# A nanobody against a Prauserella anti-sigma factor antagonist

The site on this Prauserella anti-sigma factor antagonist posed a mixed chemical problem. A loop offered hydrophobic side chains and backbone groups able to form hydrogen bonds, while neighbouring helices carried charges of both signs. A binder had to cover the greasy surface without stranding those polar groups. The structures and binding effects described here are a model's predictions, presumably reasonable, and none was measured.

Target sequence: MTLAAGDDGCVLATVVGELDAATAPALDAEIRALPAGETTALVLDLTRVGFCAAAGISTLLDLLEHTNSMGASLALVADSTPVIRPLELLGLADRFTMFPSRSAALASLGTAPAGS

Starting nanobody: QVQLVESGGGLVQAGGSLRLSCAASGSISGVLSTGWYRQAPGKQRELVATIYSSGTIDYADSVKGRFTISRDNAKNTVYLQMNSLKPEDTAVYYCRHLIREGRYNLPYWGQGTQVTVSS

Structure prediction before any mutation:
Amino acid sequence: MTLAAGDDGCVLATVVGELDAATAPALDAEIRALPAGETTALVLDLTRVGFCAAAGISTLLDLLEHTNSMGASLALVADSTPVIRPLELLGLADRFTMFPSRSAALASLGTAPAGS
Amino acid sequence: QVQLVESGGGLVQAGGSLRLSCAASGSISGVLSTGWYRQAPGKQRELVATIYSSGTIDYADSVKGRFTISRDNAKNTVYLQMNSLKPEDTAVYYCRHLIREGRYNLPYWGQGTQVTVSS
């Protein structure tokens, strides 16, 4: 998992491999360490995730709650079955902002109302 | 395309109330959720309240008990009732629809309405 922060407070997190009980705690910890006063959005790129277990789904819900509490938006970048299908089967996909690519997500965040 | 128009902002004394409206123009379908956000001068934008198509509602801690989000599906309008207003609630308020497009959920924003709370 890698993090890149922009000047506008948008953080891009890239997750590779598996999102499960073994890997999800590290993702959760890194996101919770982000500075609340400086973070306006979190773009979570899941396109390179090959497997997403129930613990991974639970972590995504926890991160949605956390970003809401810090006043930040959460957007998922997911175009693959390993993430989208578990979310759809659990009836949870509609909770998340979801873009087809990181470029689409970043373009959309540039048109959202910006902080001064 | 979906166009959102916020209304109901203005100047109000501390302790007062305002009701914001977010109306969609044109025909819309597939709205998954509507959120109200606010941005004060010199501060980052923050989420205030969300109402989901299921009826589930979430509030930021700073507004719980004072603000109420509601939806009138017949009018395609979402409201934010703001009671017990404080000077720190002063901000531009924006609504956002999350709309399903294929397998993706895309955000659409209004242009914002100013709320000013005087002490």

Residues are numbered sequentially along each chain, not by an antibody scheme. Every mutation was in the nanobody, and each candidate was built from and compared with the best design so far, called the template.

## CDR3 along the target loop

Our model estimated that N105D+P107N sharply diminished binding. In the template, N105 hydrogen-bonded to the backbone of the target's A93 and F96 and paired backbone to backbone with M98, while P107 rested on T97 and F99. The candidate could not be placed reliably. Aspartate lacks asparagine's side-chain hydrogen-bond donor, and losing proline frees the backbone, so either mutation could have been responsible.

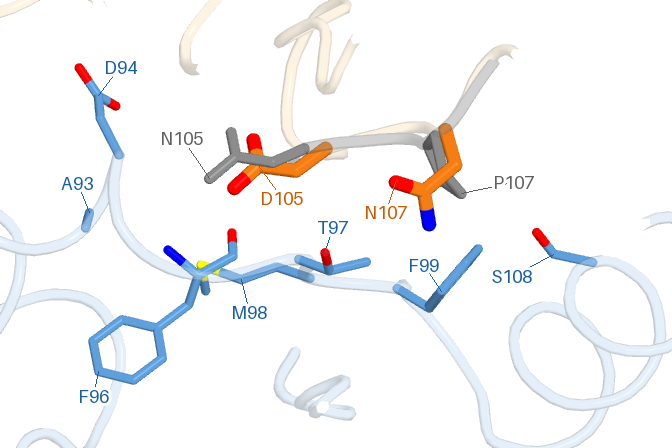
N105D+P107N laid onto the template's pose near target A93 and F96–F99, with old side chains gray, new ones orange and target residues blue. These views use one predicted model apiece and draw its polar contacts as dashes; only those that persist from model to model count as bonds in the text.

L98E was likely a major setback. The leucine had lain against the target's T97, and with glutamate there was no dependable binding mode. A charge was probably costly to bury here, particularly near the target's acidic D94.

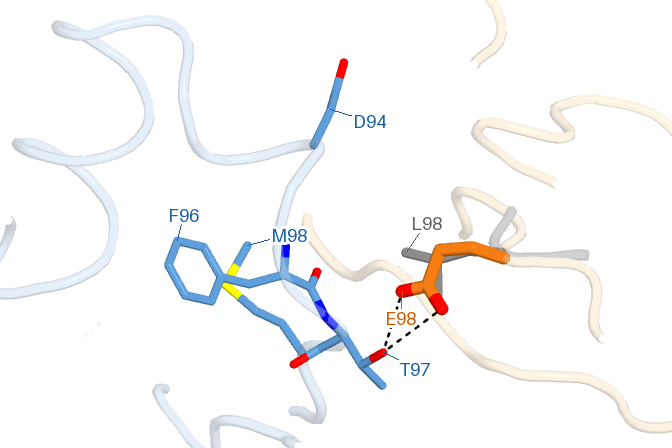
L98E beside target D94, F96, T97 and M98.

Under N105D+P107I, predicted binding was far worse, and the complex was again uncertain. Isoleucine kept position 107 hydrophobic, which should suit the target's T97 and F99, but brought no rescue. Suspicion fell on the shared N105D, although both candidates had also lost the proline.

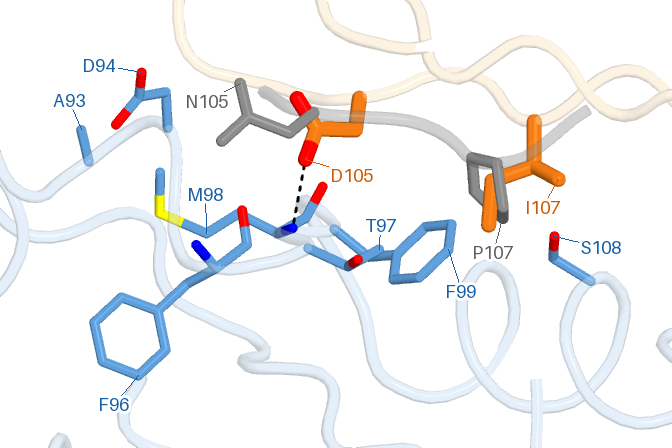
N105D+P107I beside target A93 and F96–F99.

For R100Y+R103K, the computed verdict was a large loss. R100 had formed salt bridges with the target's E88 and D94, and R103 had leaned on I84. No trustworthy pose remained. Tyrosine cannot supply a positive charge, a plausible cause, but the lysine's share was unknown.

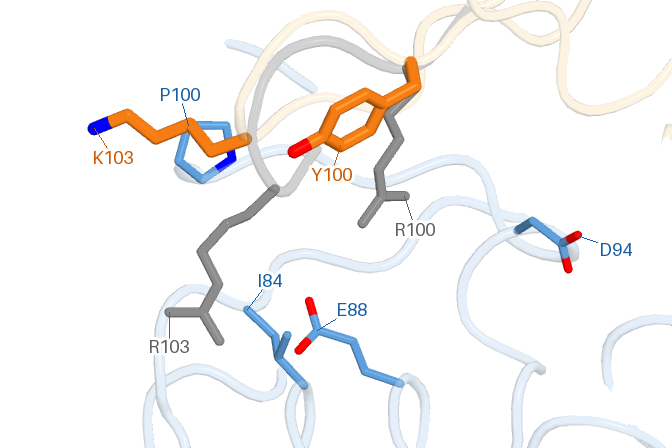
R100Y+R103K beside target I84, E88, D94 and P100.

## CDR1 and CDR3 around the target's D94 and F99

The model estimated that L32D diminished binding. This CDR1 leucine had touched the target's D94, and the mutant's placement was unreliable. Repulsion between neighbouring carboxylates was a reasonable explanation.

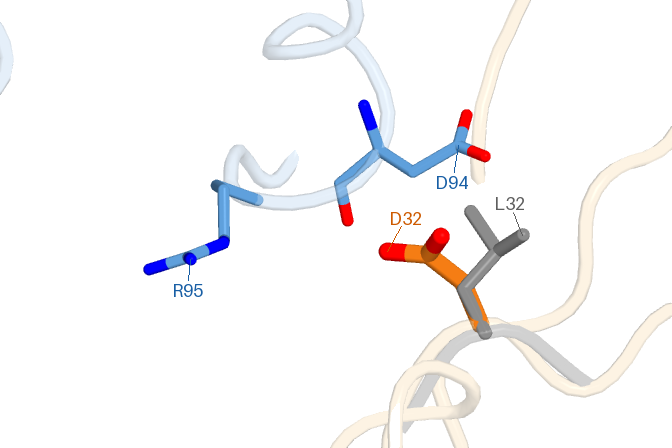
L32D laid onto the template's pose near target D94 and R95.

L98I+R103N was likely a wash. Isoleucine preserved the contact with the target's T97, whereas N103 only grazed M98 in place of the arginine's contact with I84. Position 98 apparently accepted another hydrophobic residue of equal size, and R103 seemed dispensable in this setting. The template stayed unchanged.

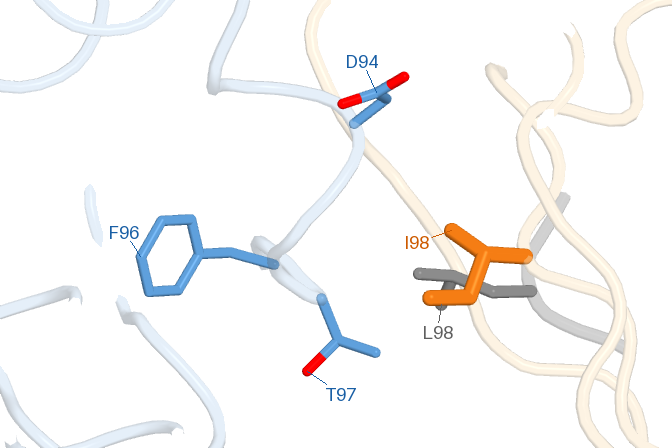
L98I beside target D94, F96 and T97.

With S33N+Y104W, predicted binding was better, and this candidate became the template. S33 had made no lasting contact, but N33 reached the backbone of the target's D94 with a hydrogen bond. Y104 had covered the target's M98, F99 and P100, and W104 stayed on the latter two. Elsewhere, nanobody Q44 met target M70, and N105 met T97. The longer polar side chain, the broader ring or both may have helped.

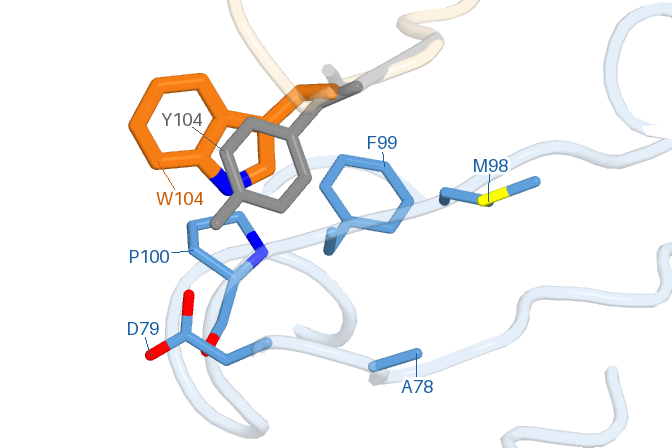
Y104W beside target A78, D79, M98, F99 and P100.

The computed verdict on L32I was a loss. Isoleucine still touched the target's D94, but nanobody N105 lost its packing against T97 and M98. Branching closer to the backbone may have been harder to accommodate, nudging the whole binder.

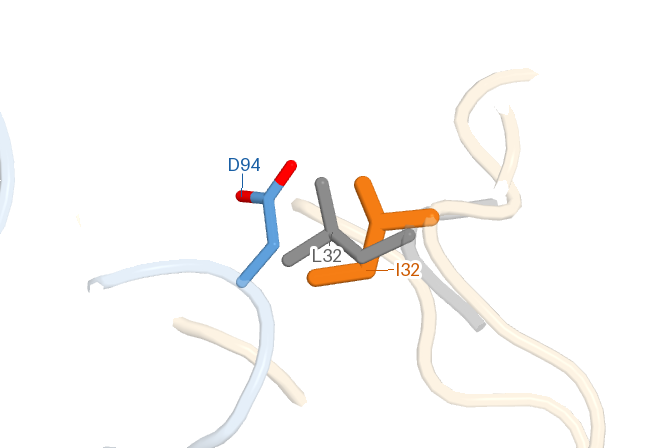
L32I beside target D94.

## CDR3 opposite the target's F96 and T97

Our model estimated that L98Q greatly weakened binding. In this template, leucine contacted the target's F96 as well as T97, and glutamine left the complex poorly defined. Since glutamine is neutral, charge alone was unlikely to explain the earlier glutamate result. Polarity itself looked unwelcome.

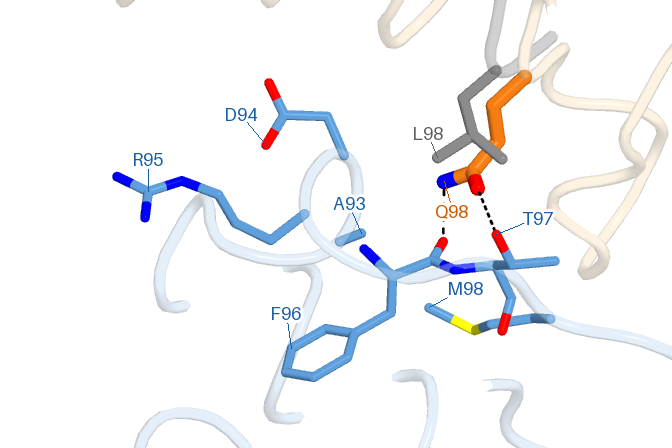
L98Q beside target A93 through M98.

L98N was likely a severe setback too, with no credible pose. Asparagine resembles leucine in outline, but its amide is expensive to strip of water. Shape alone apparently could not replace a nonpolar surface against the target's F96 and T97.

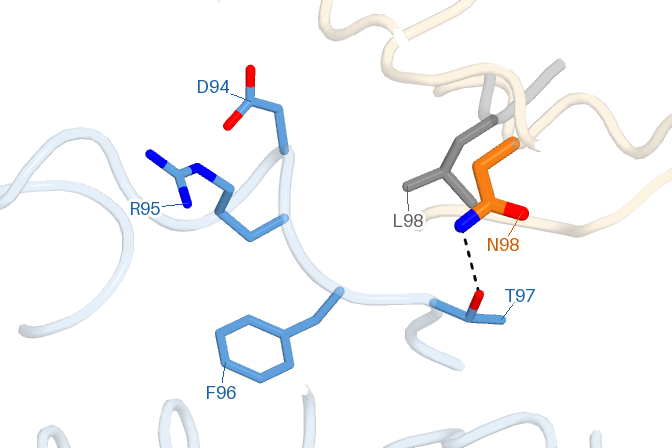
L98N beside target D94 through T97.

## CDR2 at the target's R95, and the CDR3 contacts

Under Y52L+T56D, modelled binding was better, and both mutations were carried forward. Leucine took over tyrosine's contact with the target's R95, while position 56, previously without a steady partner, formed a salt bridge to it. An arginine offers both a hydrocarbon stem and a charged tip, so the pairing made chemical sense, though neither mutation was tested alone. Framework Q44 shifted from the target's M70 toward G37 and T39, and N105 lost its contact with T97.

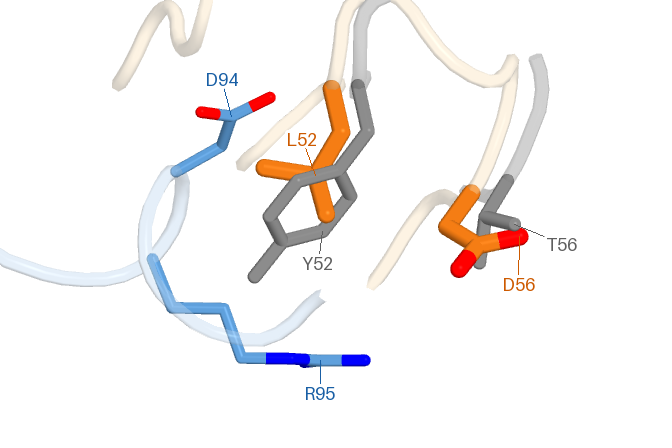
Y52L+T56D beside target D94 and R95.

For L106S+P107A, the prediction was a heavy loss. Both original residues had covered the target's F99, with proline also reaching T97, and the model could not settle on a placement without them. The smaller replacements probably left the phenyl ring poorly covered and may have loosened CDR3.

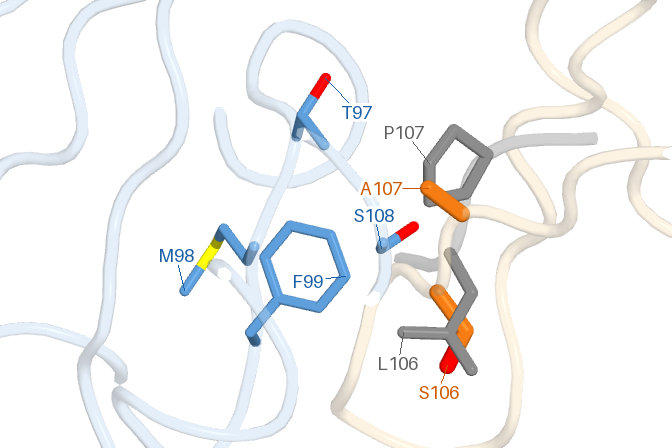
L106S+P107A beside target T97, M98, F99 and S108.

The model estimated that L52I+R100I strongly diminished binding. L52 had rested on the target's R95, and R100 had paired with E88. The candidate had no reliable pose. Both candidates that removed R100's charge fared badly, pointing to its importance, but the reshaped side chain at 52 could also have hurt.

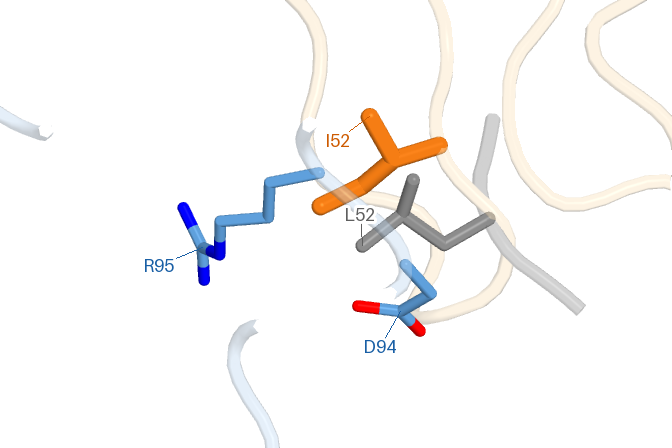
L52I beside target D94 and R95.

L98A was likely a large setback, leaving the binding mode unresolved. Alanine is nonpolar but presumably too short to reach the target's T97 as leucine had. Together with the other substitutions, this suggested that position 98 needed bulk as well as hydrophobicity.

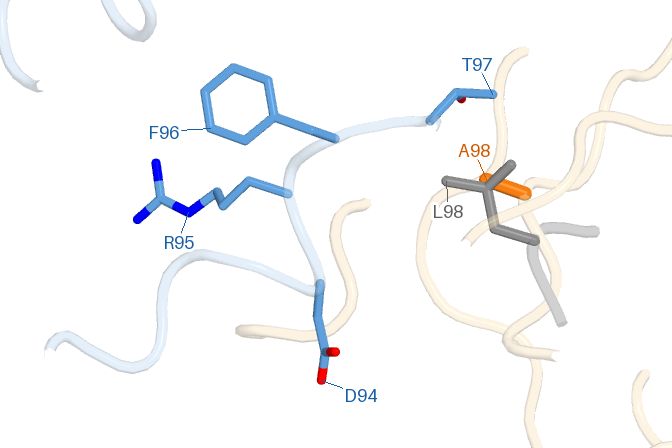
L98A beside target D94 through T97.

## CDR1 at the target's D94, and the CDR3 aromatic residue

With L32A, predicted binding was far better, giving a new template. Alanine kept the contact with the target's D94, and nanobody S53 gained a hydrogen bond to that aspartate. The salt bridges from D56 to target R95 and from R100 to target E88 disappeared, so those particular pairings did not seem essential. A small, neutral side chain may have let the binder settle around D94, avoiding both the bulk of leucine or isoleucine and the charge of aspartate.

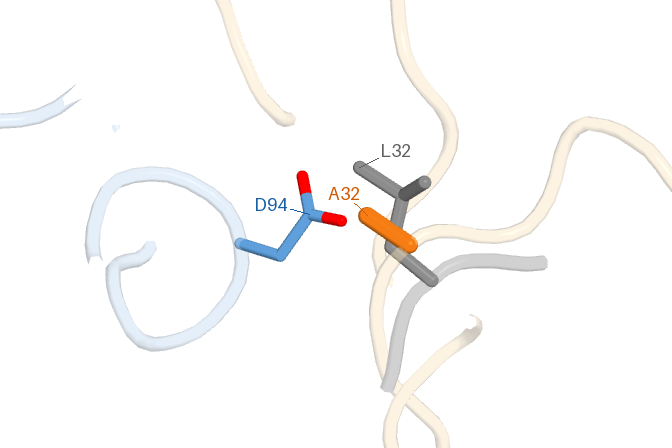
L32A beside target D94.

The computed verdict on N33S+W104Y, which restored both starting residues, was neutral. S33 only brushed the target's D94, where N33 had made a hydrogen bond. Tyrosine lacked the hydrogen bond that W104 had by then formed to the target's A78 backbone, but kept M98, F99 and P100 and added I84. Nanobody L98 also reached target F96, and R103 hydrogen-bonded to S80. These new contacts may have compensated, and the earlier benefit of N33 and W104 apparently depended on the surrounding sequence. The template was retained.

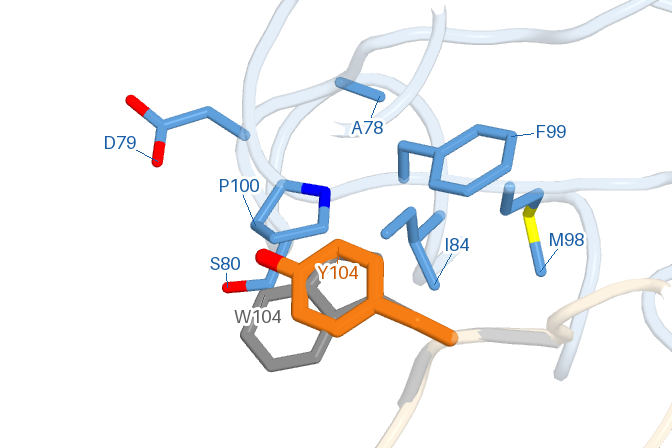
W104Y beside target A78, S80, I84 and M98–P100.

## The whole interface

The best design carried L32A+S33N+Y52L+T56D+Y104W. It was predicted to bind far better than the starting nanobody, with a confidently modelled interface.

Final sequence: QVQLVESGGGLVQAGGSLRLSCAASGSISGVANTGWYRQAPGKQRELVATILSSGDIDYADSVKGRFTISRDNAKNTVYLQMNSLKPEDTAVYYCRHLIREGRWNLPYWGQGTQVTVSS

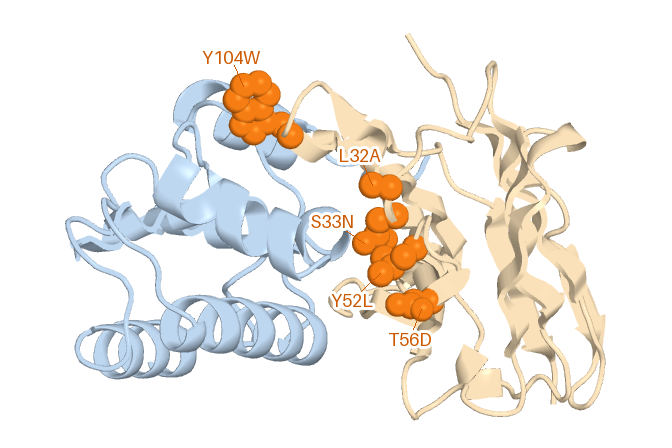
The final complex, with the target pale blue, the nanobody pale orange and side chains that differ from the start as orange spheres.

The predictions favored a CDR3 fitted closely to the target's F96–P100 loop. The clearest preference was for a bulky aliphatic residue at binder position 98, facing target T97. Position 104 accepted either tryptophan or tyrosine over the target's M98–P100. The better designs also kept N105 for backbone hydrogen bonds and L106 and P107 to cover F99, although these were only ever mutated in pairs.

Around the target's D94, the predictions favored a small, uncharged residue at 32, with S53 as a hydrogen-bonding partner and R100 supplying positive charge. N33 added a hydrogen bond but appeared replaceable. Leucine at 52 suited the target's R95 when introduced with D56, whose salt bridge did not persist. In the final model, R103 paired with target E88, and framework residues Q44, R45, L47, Y94 and W109 made peripheral contacts, untested by mutation.

The changes to avoid, by these predictions, were polar or small residues at 98, aspartate or isoleucine at 32, and combinations that removed R100's charge, N105's amide or the hydrophobic cover over the target's F99.